The starting design is a nanobody directed at a Roadblock/LAMTOR2 domain-containing protein.

Target: MDYDALAAELRKLRENVSGVTDTVIAATDGIPILTDVAKRVEPAHISALAAADLGIARQAAEVIGLGKLSQTVVFGSAGYMAVYAIGGMSLMVVLGDEGLNLGRLIYETRPVIERVNSILAS

Starting design: QVQLVESGGGLVQPGGSLRLSCAASGFTFSKALMSWVRQAPGEGFEWVSSIYGSGSTFDGDSAKGRFTTSRDDAKNTLYLQMSNLQPEDTGVYYCATLSSSSSGGLSRSWGQGTQVTVSS

Here is the predicted structure of the unmutated complex.
Amino acid sequence: MDYDALAAELRKLRENVSGVTDTVIAATDGIPILTDVAKRVEPAHISALAAADLGIARQAAEVIGLGKLSQTVVFGSAGYMAVYAIGGMSLMVVLGDEGLNLGRLIYETRPVIERVNSILAS
Amino acid sequence: QVQLVESGGGLVQPGGSLRLSCAASGFTFSKALMSWVRQAPGEGFEWVSSIYGSGSTFDGDSAKGRFTTSRDDAKNTLYLQMSNLQPEDTGVYYCATLSSSSSGGLSRSWGQGTQVTVSS
Repeated sequence: MDYDALAAELRKLRENVSGVTDTVIAATDGIPILTDVAKRVEPAHISALAAADLGIARQAAEVIGLGKLSQTVVFGSAGYMAVYAIGGMSLMVVLGDEGLNLGRLIYETRPVIERVNSILAS
Repeated sequence: QVQLVESGGGLVQPGGSLRLSCAASGFTFSKALMSWVRQAPGEGFEWVSSIYGSGSTFDGDSAKGRFTTSRDDAKNTLYLQMSNLQPEDTGVYYCATLSSSSSGGLSRSWGQGTQVTVSS
């Protein structure tokens, strides 16, 4: 696993998408793999919350018949938490402030998710 | 077959120190992401720290300033040096690895754990 390549992808996403504040890659069991976060952010806490959120969203997608879950987004009054499924056992969390353009984020994360999945599999 | 065996747990007084070890075999240890994870009685798992093949560490908030994670690739051994232990640190400490499978997915293997009890 090329951890420098993963770190570069997270930094690049933050640089390319205005409003992204923190990014975490984790396993779906809630254990963090890599982060690009401010010092005050707790990777363990974010990873566990994101894993639970993704699990609930996957169940909802299955029960309602929405197909394979790709992402879920929590909208808050002060920002956003987007959680992306990566393969069967991984996820990426993107935290954003009020200025985050969610449409731009969705567009920019597509190739990032593919590259991250490839790096994690190597 | 991957094997992870933790040791070094025990009973200590608050403020005390312990050094945990994890003997590893069945995979290329020097390239693996290794992690410490703990579980207090009746609670979920809490990630403590990770160390990359490069030797760079990545610590959870519970570990910062008190715990040091290291690896000895010649001995295939992961270490956790714990200091200033408090009753809240009581739990079973697990060694875990994360590696790619040949099918291109991630897999995780766990040790059986070693008990750490901090009590006066």

Every structure and binding effect described here is a computational prediction, not a measurement. Numbering runs sequentially along each chain, without an antibody numbering scheme.

The binder sits over a hydrophobic stretch of the target, I31, P32 and I33, meeting it with framework W47 and W110, CDR1's L33, CDR2's F58 and CDR3's L98. In CDR2, Y52 touches target Y3 and hydrogen-bonds to the backbone of target I33. In CDR3, S100 hydrogen-bonds to the backbone of target L120 and S122, L106 rests on target L120, and R108 forms a salt bridge with target D29. Framework D61 lies against the like-charged target E42.

Each candidate is built from the best design so far, the incumbent, and compared with it.

## Candidate 1: Y52W

Predicted affinity after Y52W stands above that of the starting design. Tryptophan keeps the tyrosine's contact with target Y3 and its hydrogen bond to the I33 backbone, while adding packing against target M1, L6 and I33. Binder S56 also comes to touch target Y3. The broader ring probably covers this hydrophobic patch more fully, and the edit is kept.

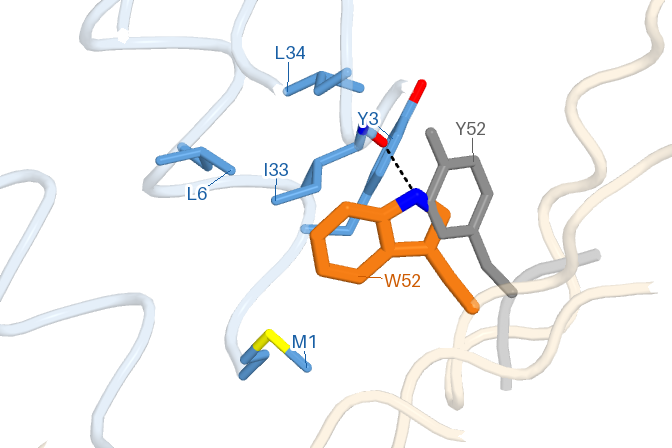
Y52W beside target M1, Y3, L6, I33 and L34, with the old side chain gray, the new one orange and target residues blue. In every panel, a dashed line is a polar contact in that particular model; the text goes by what most predictions agree on, which may be fewer bonds.

## Candidate 2: S100P

Engineered into the incumbent, S100P tightens predicted binding. In the incumbent, this CDR3 serine touches target A121 and hydrogen-bonds to its backbone. Proline keeps the touch but gives up the bond, so contacts alone do not explain the gain. Its ring may stiffen the loop in a useful shape. The edit carries forward.

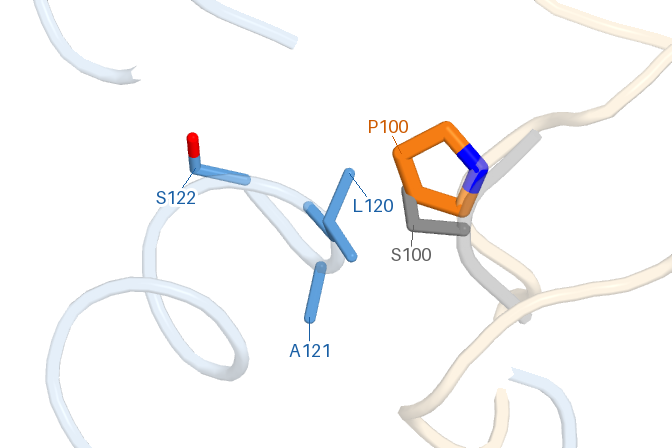
S100P with target L120, A121 and S122.

## Candidate 3: L98F

For L98F, the computed change in binding is a large decrease. The CDR3 leucine lies against target M1 and I33, whereas phenylalanine meets A27 and I31 instead. Binder W110 loses target I31, and contact with target L34 passes from binder F58 to W52. The ring seems too bulky for the leucine's place and unsettles its neighbors. L98 stays.

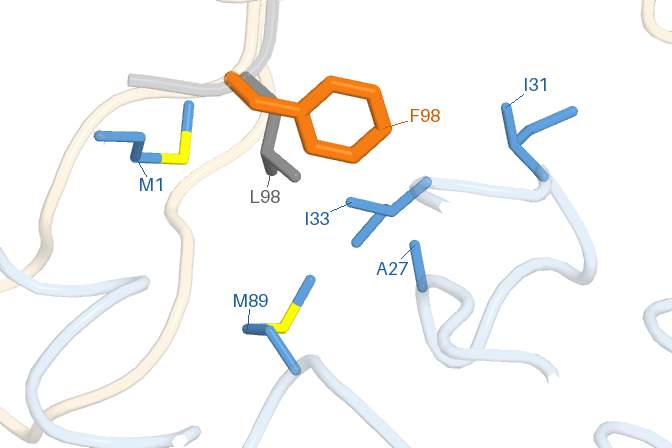
L98F with target M1, A27, I31, I33 and M89.

## Candidate 4: S101T

If you make S101T in this binder, predicted binding goes up. Neither residue holds a lasting contact with the target, although neighboring P100 now reaches target S122. The effect is probably indirect, with the branched threonine adjusting how CDR3 lies. T101 joins the incumbent.

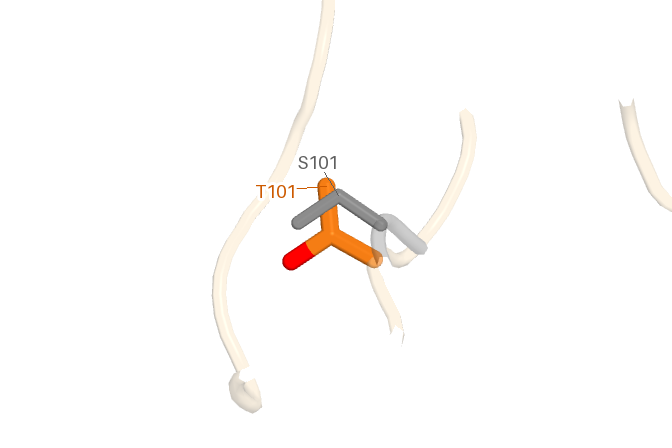
S101T, with no target residue near enough to draw.

## Candidate 5: L33N/R108K

With L33N/R108K in place, the binder is predicted to fall far short of the incumbent. No reliable placement emerges, so the new contacts are unknown. Binder L33 normally packs against target M1 and I33, while R108 pairs with target D29 and leans on I31. Asparagine brings polarity to a greasy site, and lysine keeps the charge but lacks arginine's flat, forked tip. Either could be responsible, and both are dropped.

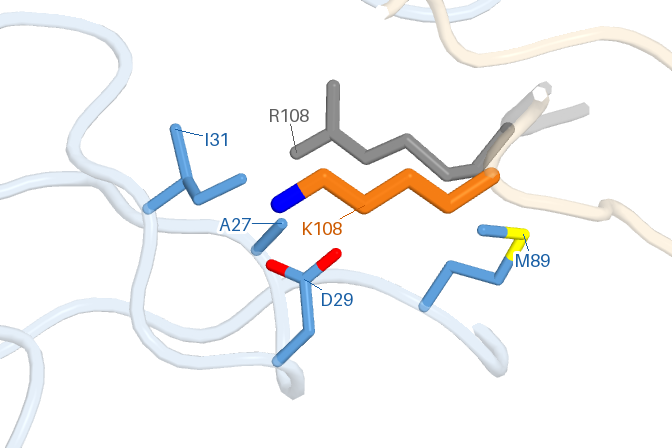
R108K laid onto the earlier design's pose, with target A27, D29, I31 and M89.

## Candidate 6: S50D/S107Y

Predicted affinity after S50D/S107Y stands far below the incumbent's, with no dependable binding arrangement. Binder S50, in CDR2, only grazes target P32, and S107, in CDR3, only grazes target M89. A charge beside a hydrophobic surface could be costly, as could a large ring replacing a small side chain, but this pair cannot separate the two. Neither is kept.

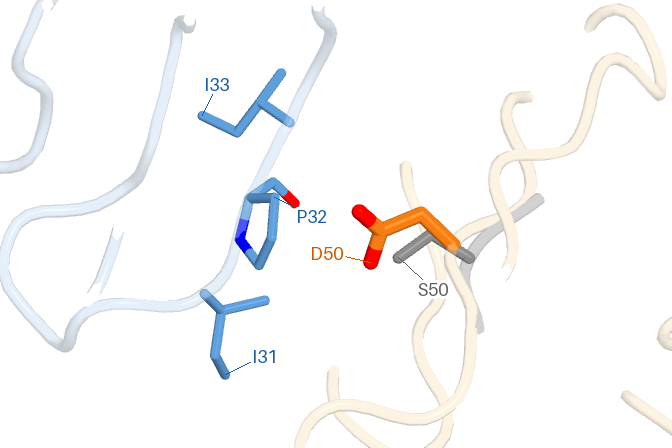
S50D laid onto the earlier design's pose, with target I31, P32 and I33.

## Candidate 7: S50A/S107Y

Introduced into the incumbent, S50A/S107Y greatly loosens predicted binding, and again the complex is unresolved. Alanine is small and uncharged, so a charge near target P32 cannot explain both losses. Suspicion falls on the shared tyrosine near target M89, though binder S50 may matter too. Both serines remain.

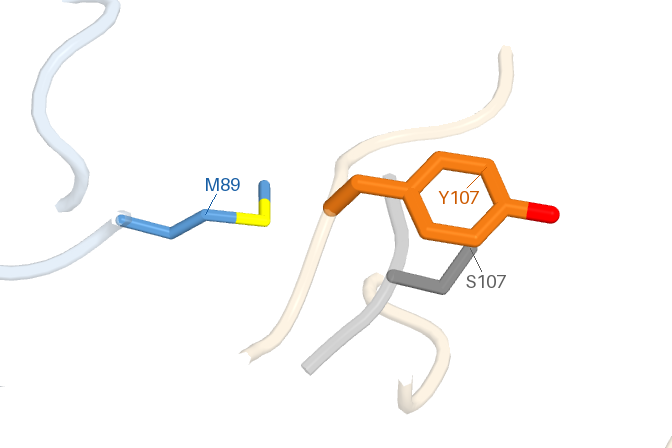
S107Y laid onto the earlier design's pose, with target M89.

## Candidate 8: S56K

For S56K, computed binding is essentially unchanged. Lysine touches target Y3 just as the CDR2 serine does, and its charge finds no partner. The extra length probably extends into solvent. The incumbent stands.

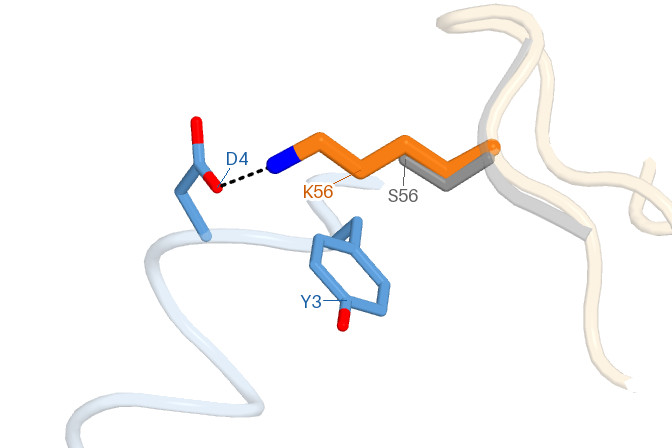
S56K with target Y3 and D4.

## Candidate 9: S56R

If you make S56R, predicted binding stays about where it is. Arginine also rests on target Y3 and forms no salt bridge, despite the nearby target D4. This position appears to accept long, positive side chains without rewarding them, so S56 remains.

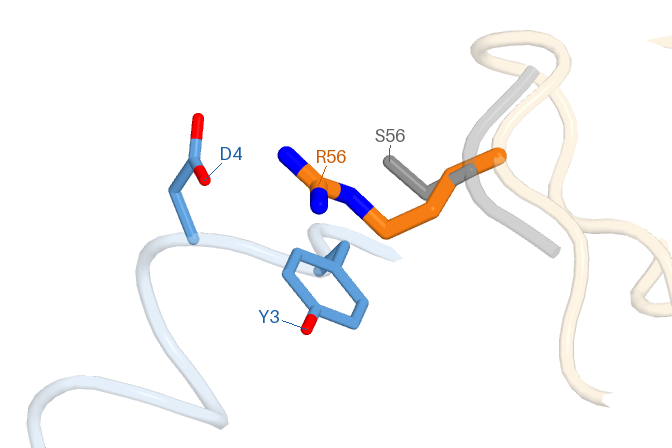
S56R with target Y3 and D4.

## Candidate 10: L106F

With L106F in place, the binder is expected to underperform the incumbent by a wide margin. The CDR3 leucine sits against target L120, at the end of a helix, while the variant cannot be placed with confidence. A rigid ring may not fit where leucine does, despite being hydrophobic too. The edit is discarded.

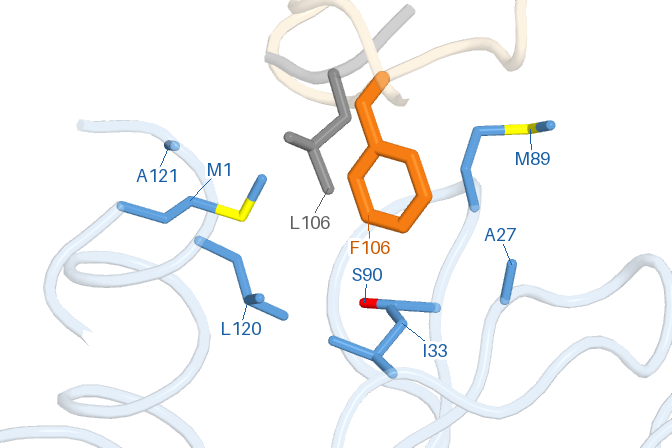
L106F with target M1, A27, I33, M89, S90, L120 and A121.

## Candidate 11: W52F/F58L

Predicted affinity after W52F/F58L stands above the incumbent's. Binder F52 retains the tryptophan's contacts with target M1, Y3, L6 and I33, and adds L34. Binder L58 keeps only target T35, giving up the phenylalanine's contacts with P32, I33, L34 and P43. Trimming both side chains may let CDR2 settle more comfortably, but neither edit can be credited alone. Both carry forward.

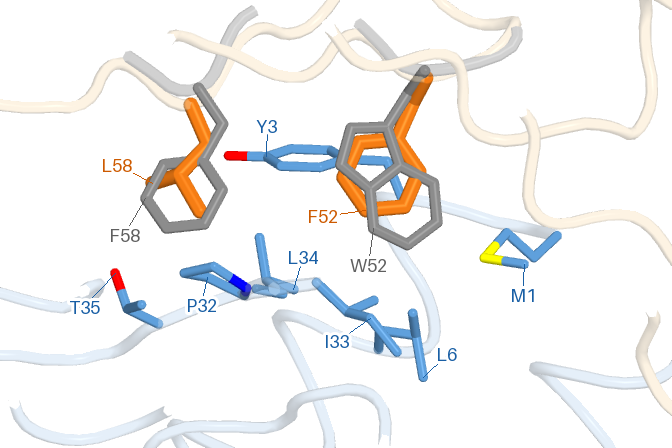
W52F/F58L with target M1, Y3, L6, P32, I33, L34 and T35.

## Candidate 12: L33N

Made in the new incumbent, L33N sharply weakens predicted binding and leaves no trustworthy pose. The leucine's partners, target M1 and I33, have nonpolar side chains that offer an amide little in exchange for shedding water. This edit could therefore account for candidate 5's loss without R108K, although the incumbent has since changed. L33 stays.

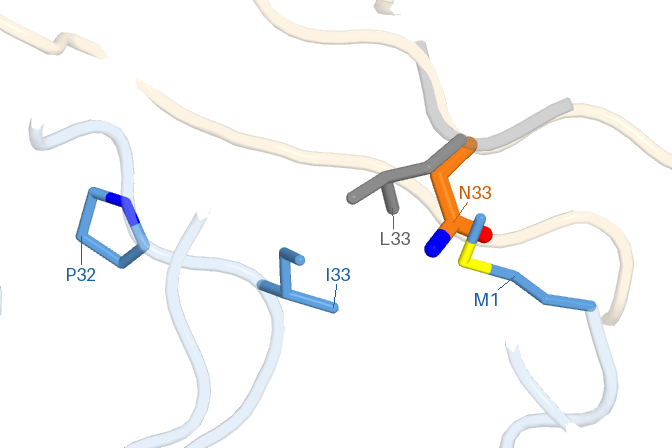
L33N laid onto the earlier design's pose, with target M1, P32 and I33.

## Candidate 13: S107F

For S107F, the computed change is a steep drop in binding. The serine's light touch on target M89 disappears, phenylalanine finds no stable contact, and binder R108 loses its packing on target I31. An aromatic ring here probably disturbs CDR3, which would also fit both S107Y candidates. The serine is retained.

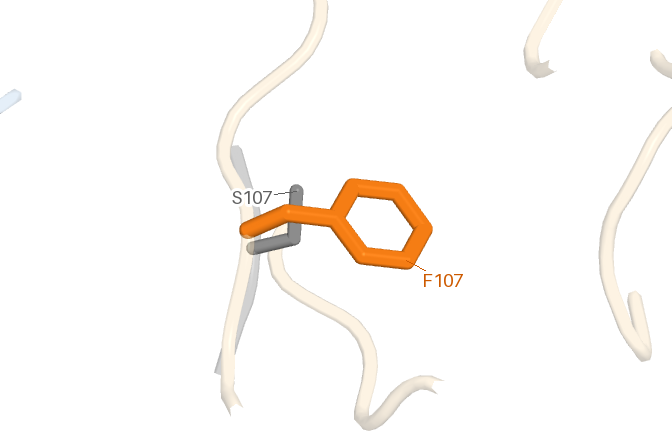
S107F, with the old binder laid onto the new pose and no target residue near enough to draw.

## Candidate 14: L106I

If you make L106I, predicted binding goes down markedly, and the binder's placement becomes uncertain. Isoleucine matches leucine in size but branches closer to the backbone. Together with L106F, this suggests that the site against target L120 depends on leucine's particular shape. L106 stays.

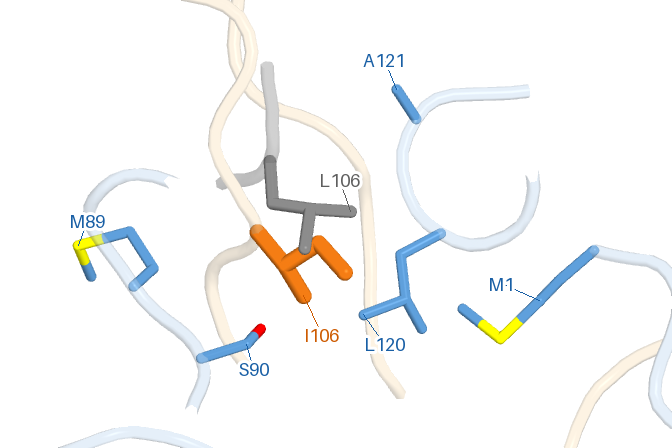
L106I with target M1, M89, S90, L120 and A121.

## Candidate 15: S56M/R108K

With S56M/R108K in place, the binder is predicted to trail the incumbent badly, with no credible pose. Binder position 56, beside target Y3, has already tolerated long side chains. The likelier cause is replacing the arginine that engages target D29 and I31, but R108K is never tried alone. Both edits are dropped.

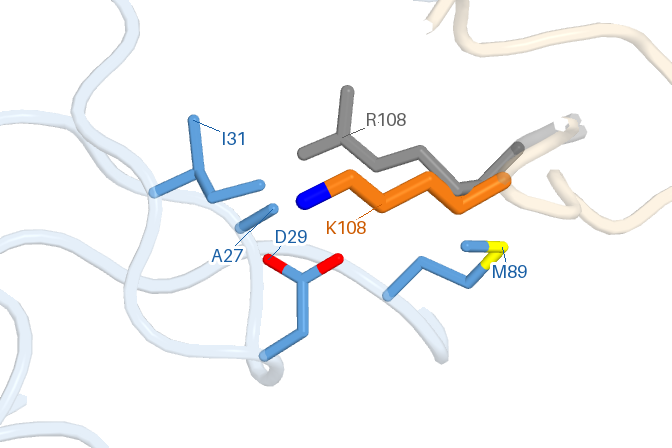
R108K laid onto the earlier design's pose, with target A27, D29, I31 and M89.

## Candidate 16: P100F

Predicted affinity after P100F stands far below the incumbent's. Proline rests on target A121, whereas the variant yields no convincing complex. Since serine also supports a modelled interface here, phenylalanine's bulk is a likely problem, perhaps compounded by a looser backbone. P100 stays.

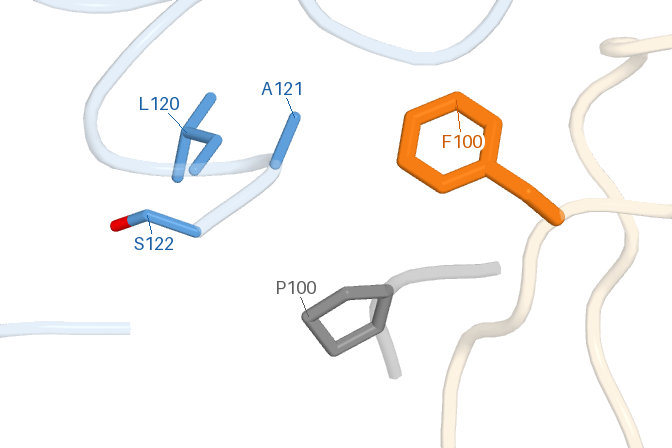
P100F laid onto the earlier design's pose, with target L120, A121 and S122.

## The final design

The best design is candidate 11, which differs from the start by Y52F/F58L/S100P/S101T. Its predicted binding is far better than the starting design's, and its interface is modelled with confidence.

Final design: QVQLVESGGGLVQPGGSLRLSCAASGFTFSKALMSWVRQAPGEGFEWVSSIFGSGSTLDGDSAKGRFTTSRDDAKNTLYLQMSNLQPEDTGVYYCATLSPTSSGGLSRSWGQGTQVTVSS

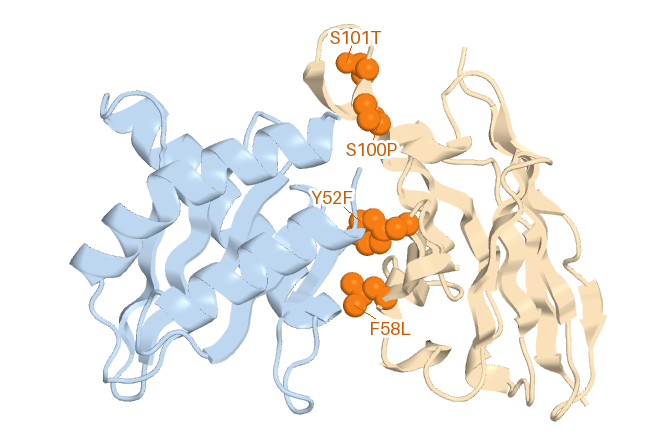
The whole final complex, with the target pale blue, the binder pale orange and side chains that differ from the start as orange spheres.

The predictions favor closely fitted hydrophobic packing. Binder L33 and L98 cover target M1 and I33, while W47 and W110 cover target I31, and binder K31 makes a backbone hydrogen bond with target M1. Position 52 suits an aromatic ring against target M1, Y3, L6 and I33, best as phenylalanine paired with L58. In CDR3, the favored residues are proline at 100 against target A121, threonine at 101, leucine at 106 against target L120 and, less certainly, arginine at 108 for target D29.

Positive charge at binder position 56 brings no predicted benefit, and the like-charged pairing of binder D61 with target E42 remains untested. The predictions argue against polar asparagine at binder position 33, isoleucine at 106, and aromatic bulk at 98, 100, 106 or 107.